Nanobody substitutions against a DUF1491 domain-containing protein

The target, a DUF1491 domain-containing protein: MLLSTDIWVAALIRRAELGGAFATVARKGDARAGAVLVKAVDRREGTARLFSEATRGDGERFWMQPVRSTFEPDLDAYAERAARIDPDIWVVEIEDRDGRHFLTEPVES

The starting nanobody: EVQLVESGGGLVQPGGSLRLSCAASGFTFEDYLMGWFRQAPGQEREFVAYISISNVNTDYEDSAKGRFTISRDNAKNTVYLQMNSLKPEDTGVYFCAAWGFRRGRRNRVLYWGQGTQVTVSS

Structure prediction before any mutation:
């Protein structure tokens, strides 16, 4: 990996916008190596999902849901707590009529 | 002026049932996710259930699954919580909540009712 976090986030945002979603940086973290939380908001349902990057035993990177709730305030509370513990994290918000996340790595259901 | 008014609380024996209602006014009810929360004495307010805006998705906290059913009637601007097989640990003040989007995509709001008391004791 040679892609800094800020460039990776910019690529995600551009990909979401090209797909017809609205995407923004809700919280900016460390530009080089900050971890990323992605919140995918389903505008049609009023629900959301929160994704955090994780690594499997074989080294494969994937996205997991650290909070199983789809009630957006619960997800926001988790993200706020995470940022207090690690101020370098980013929070990216993607709002889509179908709740798509636009992530390219495997997403654990 | 936004109002959420809960009713239907009361005293009930373990194993009993109650149906809570929340009448809403002052906003476009059908555009909001509706939910129920509860607060026991000395505890933080906790999630109980919600029902989504349009696609009738529902979710429940673990101890409520199979016992509680959330529903909504958009024509009456009312959300309900049918509570069956009630247990003493269900005791608390139950609050109605509305979560939605106003004036653009980032103008989210959360409205709360004043609550209705549910007491489950022998």
């Amino acid at each position: 990996m040679l892609l800094s976090t800020d460039i990776w986030v910019a690529a995600l945002i551009r990909r979401a916008e090209l797909g017809g979603a609205f995407a923004t940086v809700a919280r900016k973290g460390d530009a080089r190596a900050g971890a990323v939380l992605v919140k995918a908001v389903d505008r049609r349902e009023g629900t959301a999902r929160l994704f955090s990057e994780a690594t499997r035993g074989d080294g494969e990177r994937f996205w997991m849901q650290p909070v199983r709730s789809t009630f957006e305030p619960d997800l926001d509370a988790y993200a706020e707590r995470a940022a207090r513990i690690d101020p370098d994290i980013w929070v990216v918000e993607i709002e889509d009529r179908d709740g798509r996340h636009f992530l390219t790595e495997p997403v654990e259901s | 002026e936004v109002q959420l008014v809960e009713s239907g609380g009361g005293l009930v024996q373990p194993g009993g049932s109650l149906r809570l209602s929340c009448a809403a006014s002052g906003f476009t009810f059908e555009d909001y996710l509706m939910g129920w929360f509860r607060q026991a004495p000395g505890q933080e307010r906790e999630f109980v259930a919600y029902i989504s805006i349009s696609n009738v998705n529902t979710d429940y906290e673990d101890s409520a699954k199979g016992r509680f059913t959330i529903s909504r009637d958009n024509a009456k601007n009312t959300v309900y919580l049918q509570m069956n097989s009630l247990k003493p640990e269900d005791t608390g003040v139950y609050f109605c909540a509305a979560w939605g989007f106003r004036r653009g995509r980032r103008n989210r709001v959360l409205y709360w009712g004043q609550g209705t008391q549910v007491t489950v004791s022998s």

The site centred on two stretches of the target, R43 to T47 and R68 to P73, which included the acidic E45 and the aromatic F71. Nearby strands contributed F22, K39, V41, E93 and E95. The starting nanobody faced target E45 with its second binding loop, CDR2, while its third, CDR3, reached from target F71 across to the strands. Residues are numbered sequentially along each chain, not by an antibody scheme.

Nothing was measured in the lab: all structures and effects on binding were a model's predictions. Each candidate was built on, and compared with, the best design so far, called the baseline. All substitutions were in the nanobody.

Candidate 1. L33→V + S54→W. L33, in CDR1, had rested against target G46 and F71, and S54 had hydrogen-bonded to target E45. Predicted affinity fell, and the starting design remained the baseline. The model could not place this candidate reliably. Trading a small hydroxyl for a bulky ring beside E45 was one plausible cost.

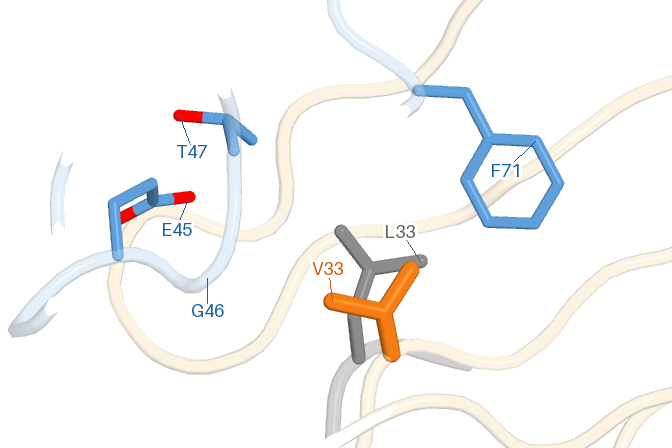
L33→V near target E45, G46, T47 and F71, with the old side chain gray, the new one orange and target residues blue. Each close-up shows one of several predicted models, with close polar atoms joined by dashes; the text follows the consensus of the predictions, so the two can differ.

Candidate 2. D59→N + R105→S. D59, in CDR2, had no consistent partner, and R105, in CDR3, had only grazed target R43. Predicted affinity rose sharply, making this the baseline. N59 brushed target T70, S105 made no lasting contact, and binder F101 lost touch with target V41. These contacts did not explain the gain, though removing a positive charge near R43 may have eased repulsion.

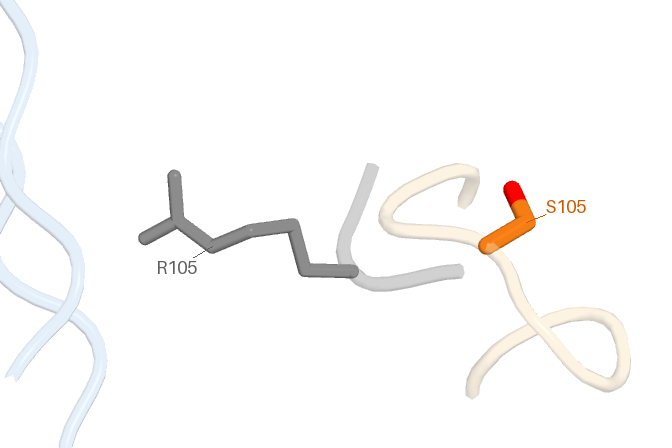
R105→S, with the old binder overlaid on the new pose and no target residue near enough to draw.

Candidate 3. S52→R + R106→Y. S52 had hydrogen-bonded to target E45, while R106 had lain against target F22 and formed a salt bridge with E95. The pair was predicted to be strongly deleterious, and no dependable complex emerged. Tyrosine could not replace the charge at 106, and arginine may have been too long for the space at 52.

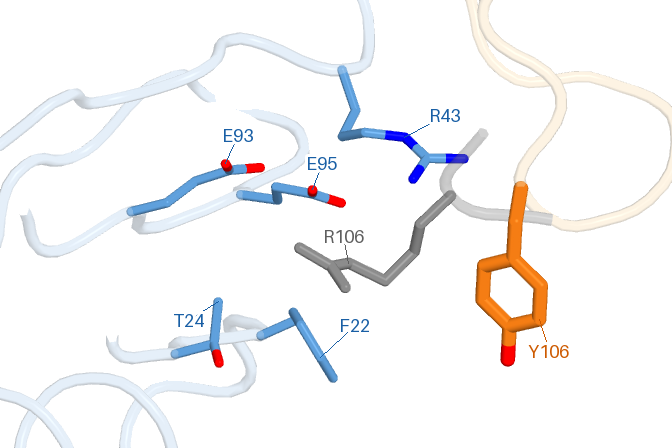
R106→Y beside target F22, R43, E93 and E95.

Candidate 4. Y50→L + W99→G. Y50 had touched target T47 and hydrogen-bonded to T70, and W99 had covered target F71, E72 and P73. Predicted affinity fell steeply. The binding geometry was uncertain, but removing two aromatic rings probably stripped packing from both central stretches of the site.

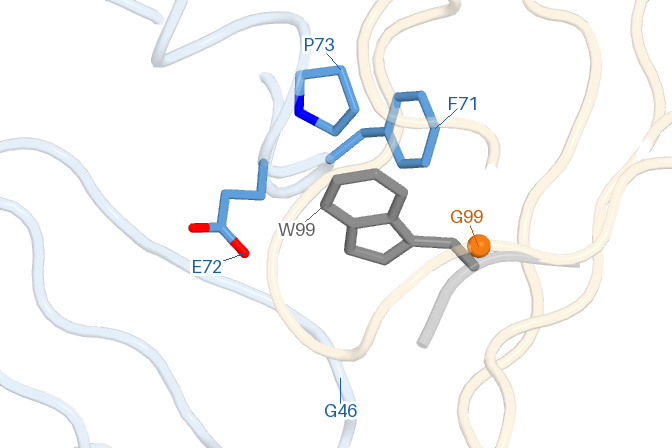
W99→G with target G46, F71, E72 and P73.

Candidate 5. I53→T + R108→N. I53 had leaned on target R44 and E45, bonding backbone to backbone with the latter. R108 had formed salt bridges with target E72, E93 and E95, close to the positive K39. The result was a large fall in predicted affinity, with no trustworthy structure. A short, neutral asparagine was presumably a poor match for that acidic cluster.

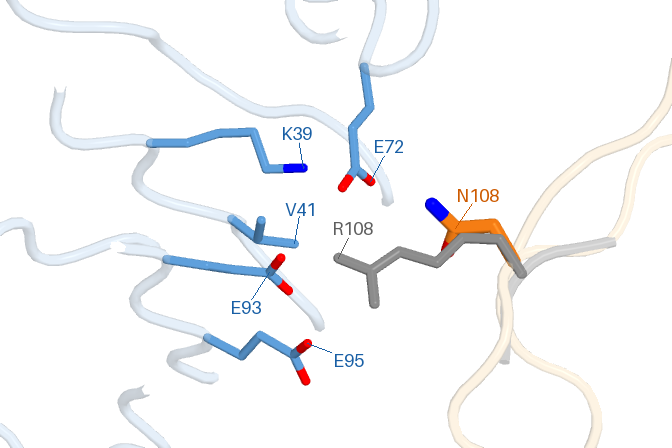
R108→N among target K39, E72, E93 and E95.

Candidate 6. S52→N + R106→V. The serine had bonded to target E45, and the arginine had engaged target F22 and E95. This combination was predicted to be highly deleterious, and the model found no convincing fit. Valine offered hydrophobic surface, but probably lacked the reach and charge needed to serve both of the arginine's partners.

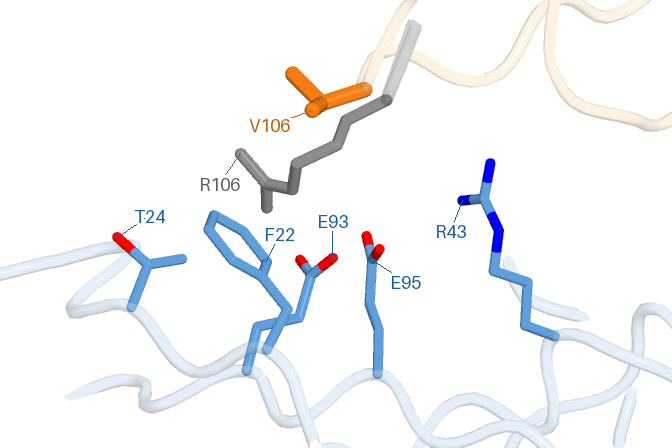
R106→V near target F22, T24, E93 and E95.

Candidate 7. L33→A + N107→D. L33 had contacted target G46 and F71, whereas N107, in CDR3, had no regular partner. The pair was predicted to be beneficial and was carried forward. A33 kept only G46, and D107 made no stable contact. Elsewhere, binder F47 met target S69, binder N59 bonded to the backbone of target R68, and binder Y50 switched its hydrogen bond from target T70 to the G46 backbone. The smaller alanine may have let this face settle differently, although D107 could also have contributed.

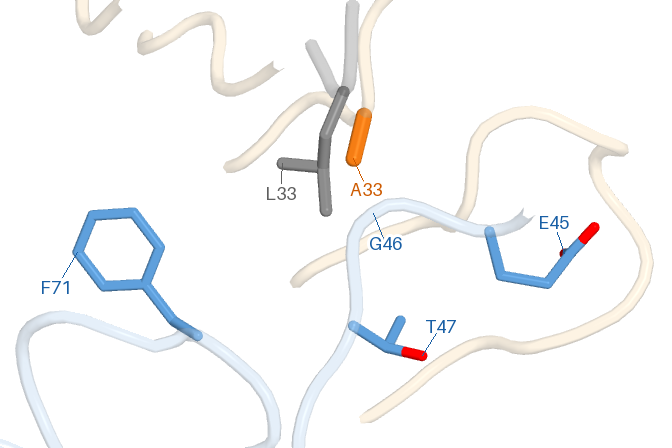
L33→A alongside target E45, G46, T47 and F71.

Candidate 8. N59→T + R106→I. N59 had hydrogen-bonded to the target backbone at R68 and T70. R106 had rested on target F22 and paired with E93 and E95. Predicted affinity dropped a long way, and the contacts could not be assigned with confidence. Isoleucine could form no salt bridges, and threonine may have been too short to reach the backbone.

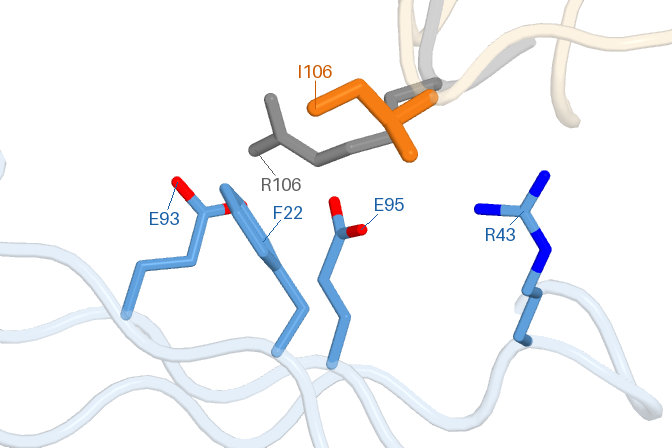
R106→I with target F22, R43, E93 and E95.

Candidate 9. A33→T + S54→Y. A33 had touched target G46, and S54 had bonded to target E45. Together these were predicted to be deleterious. T33 bonded to the E45 backbone, Y54 lay against target R44, and binder W99 bonded to the G46 backbone. However, binder Y50 lost its G46 bond and T70 packing, and binder F47 left target S69. The new contacts apparently did not repay the ones they displaced.

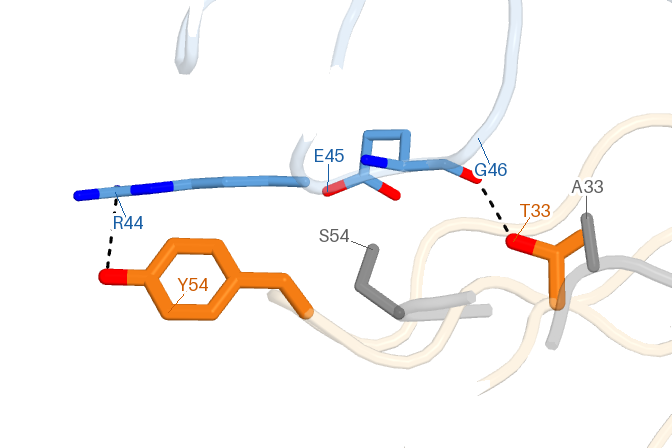
A33→T + S54→Y around target R44, E45 and G46.

Candidate 10. N59→Y + W99→R. N59 had held the target's R68 to T70 stretch, and W99 had lain across target F71 to P73. Predicted affinity fell heavily. Y59 pressed against target T47 and T70 without the backbone bonds, while R99 formed a salt bridge with E72 and kept P73 but lost F71. Binder D62 also lost its salt bridge to R68. The added charge pair seemed a poor exchange for ring packing and well-placed polar bonds.

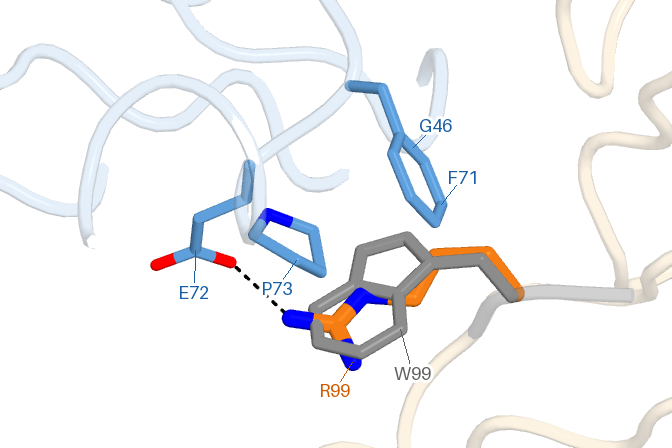
W99→R beside target G46, F71, E72 and P73.

Candidate 11. N57→R + R106→F. N57 had only skimmed target E45, while R106 had met target F22, E93 and E95. The model predicted a strongly deleterious effect and gave no reliable arrangement. Phenylalanine might have suited F22, but it offered the glutamates no countercharge, a likely cost whatever R57 did.

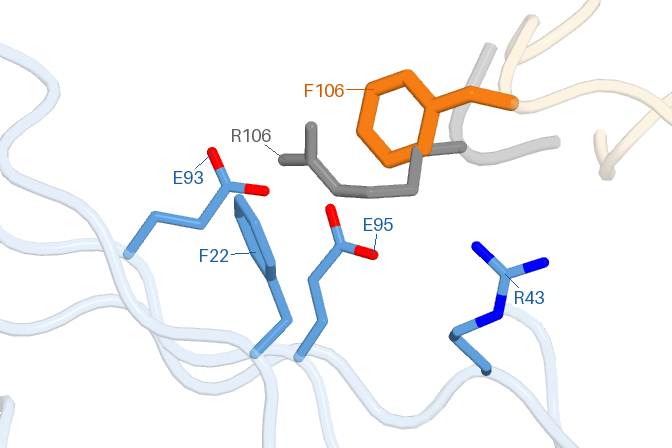
R106→F near target F22, R43, E93 and E95.

Candidate 12. W99→F + F101→Q. In CDR3, W99 had covered target F71 to P73, and F101 had leaned on target R43. Predicted affinity fell far below the baseline. Without a well-defined complex the cause stayed open: glutamine may have given up useful packing at 101, or phenylalanine may have missed the ring NH that tryptophan carried.

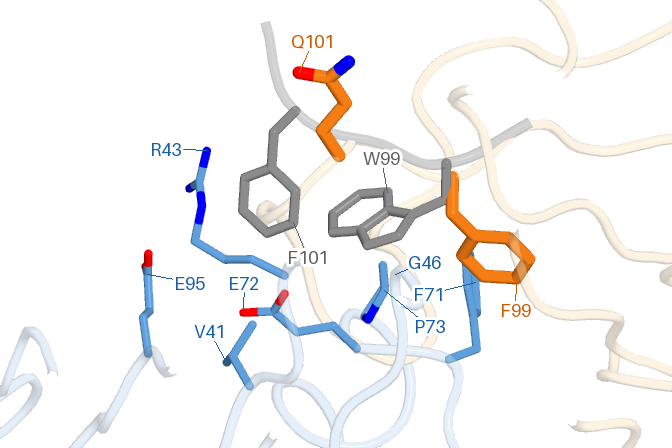
W99→F + F101→Q with target V41, R43, F71, E72 and P73.

Candidate 13. N59→D + R108→T. N59 had bonded to the backbone of target R68 and T70, and R108 had bridged target E72, E93 and E95. These substitutions were predicted to be severely deleterious, leaving the nanobody's placement unresolved. Losing the positive charge at the acidic cluster probably hurt, and aspartate lacked asparagine's side-chain hydrogen bond donor.

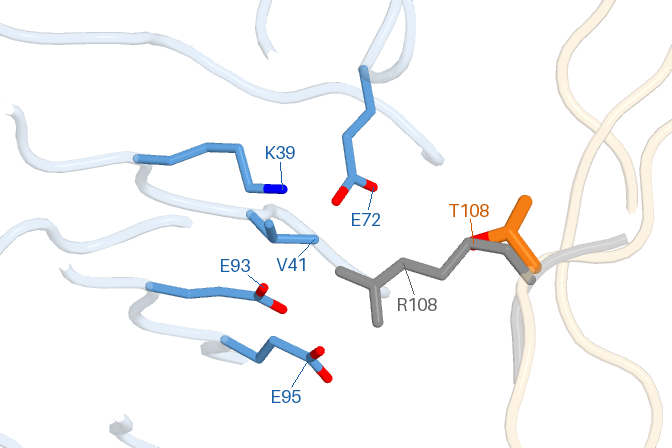
R108→T among target K39, E72, E93 and E95.

Candidate 14. N55→G + W99→H. N55, in CDR2, had made no persistent contact, and W99 had sat against target F71, E72 and P73. Predicted affinity rose, and both substitutions entered the baseline. H99 kept the same partners with a smaller ring, G55 stayed off the target, and binder I53 gained packing against target G46. Glycine may have relaxed the CDR2 turn, or histidine may have fitted more neatly; their effects could not be separated.

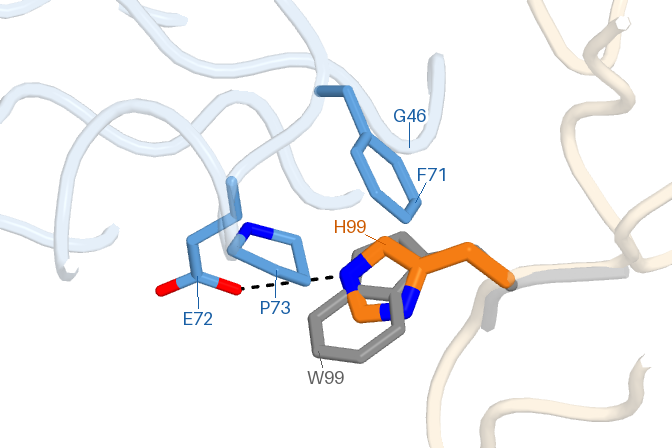
W99→H next to target G46, F71, E72 and P73.

Candidate 15. I53→G + N57→S. I53 had nestled against target E45 and G46, and N57 had hydrogen-bonded to E45. A steep fall in predicted affinity followed. G53 still bonded to E45 through its backbone, but the packing was gone and S57 had no steady partner. Backbone bonds apparently could not stand in for those side chains, and another glycine may have made the loop too flexible.

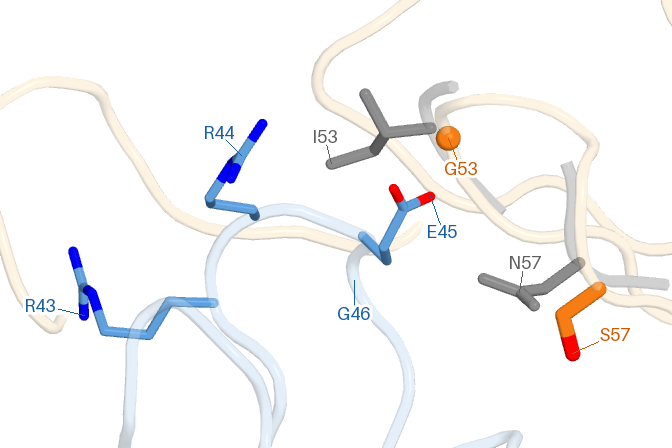
I53→G + N57→S around target R43, R44, E45 and G46.

Candidate 16. Y50→L + I53→G. Y50 had bonded to the backbone of target G46 and touched T47, T70 and F71, while I53 had contacted target E45 and G46. The pair was predicted to be strongly deleterious, with no credible binding mode. CDR2 probably lost too much contact surface, along with the tyrosine hydroxyl.

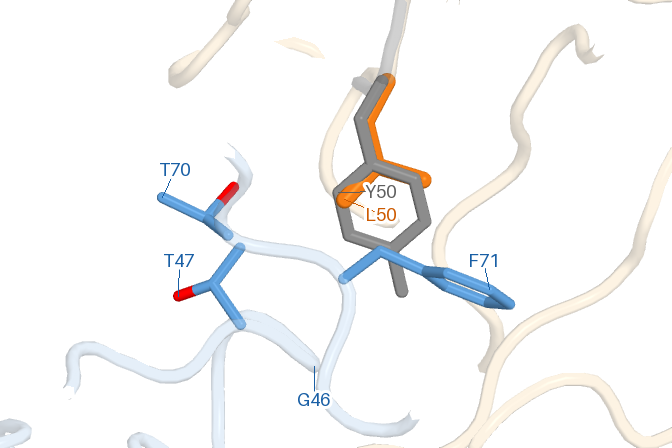
Y50→L with target G46, T47, T70 and F71.

Candidate 17. Y50→W + R106→H. Y50 had spanned target G46, T47, T70 and F71, and R106 had combined packing on target F22 with salt bridges to E93 and E95. Predicted affinity fell, so the baseline stood. W50 retained only F71. H106 still touched F22 and hydrogen-bonded to target R43 and E95, but made no salt bridges. Those polar contacts may explain why the loss was milder than in other candidates that replaced R106.

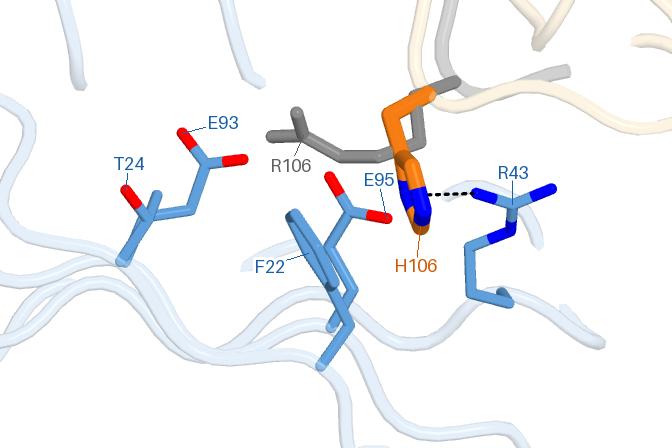
R106→H beside target F22, R43, E93 and E95.

The best design overall was candidate 14, carrying L33→A + N55→G + D59→N + W99→H + R105→S + N107→D. Its predicted affinity was far above that of the start, and its interface was modelled with confidence.

Its sequence: EVQLVESGGGLVQPGGSLRLSCAASGFTFEDYAMGWFRQAPGQEREFVAYISISGVNTNYEDSAKGRFTISRDNAKNTVYLQMNSLKPEDTGVYFCAAHGFRRGSRDRVLYWGQGTQVTVSS

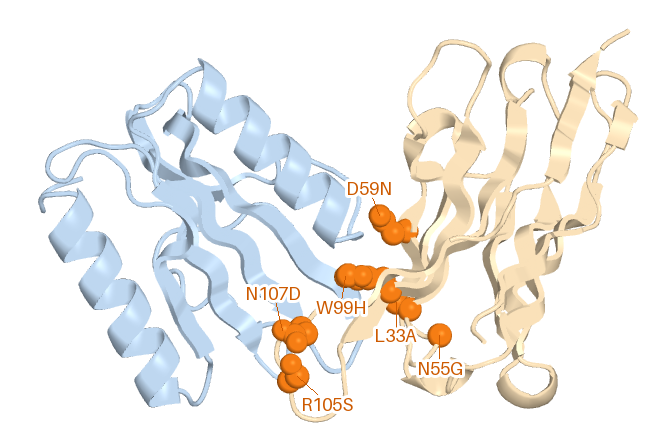
The whole final complex, with the target pale blue, the binder pale orange and side chains that differ from the start as orange spheres.

The predictions favored a binder that met the target's acidic cluster of E72, E93 and E95 with arginines at 106 and 108, the former also lying against target F22. Every candidate that replaced either lost predicted affinity. Substitutions always came in pairs, however, so each positional preference remained an inference.

Around target E45, the favored CDR2 supplied small hydrogen-bonding side chains in S52, S54 and N57, with I53 adding packing and a backbone bond. Binder Y50 linked the two central stretches, and the amide of binder N59 suited the target backbone at R68 and T70. Target F71 was surrounded by binder F37, Y50, H99, L110 and W112. At 99, histidine and tryptophan, both rings bearing an NH, maintained that packing.

Smaller residues at binder positions 33, 55 and 105 accompanied the predicted gains, as did aspartate at 107. The predictions argued against bulky aromatics at 54, glycine at 53 or 99, replacing Y50 or N59, and, most consistently, giving up the positive charges facing the acidic cluster.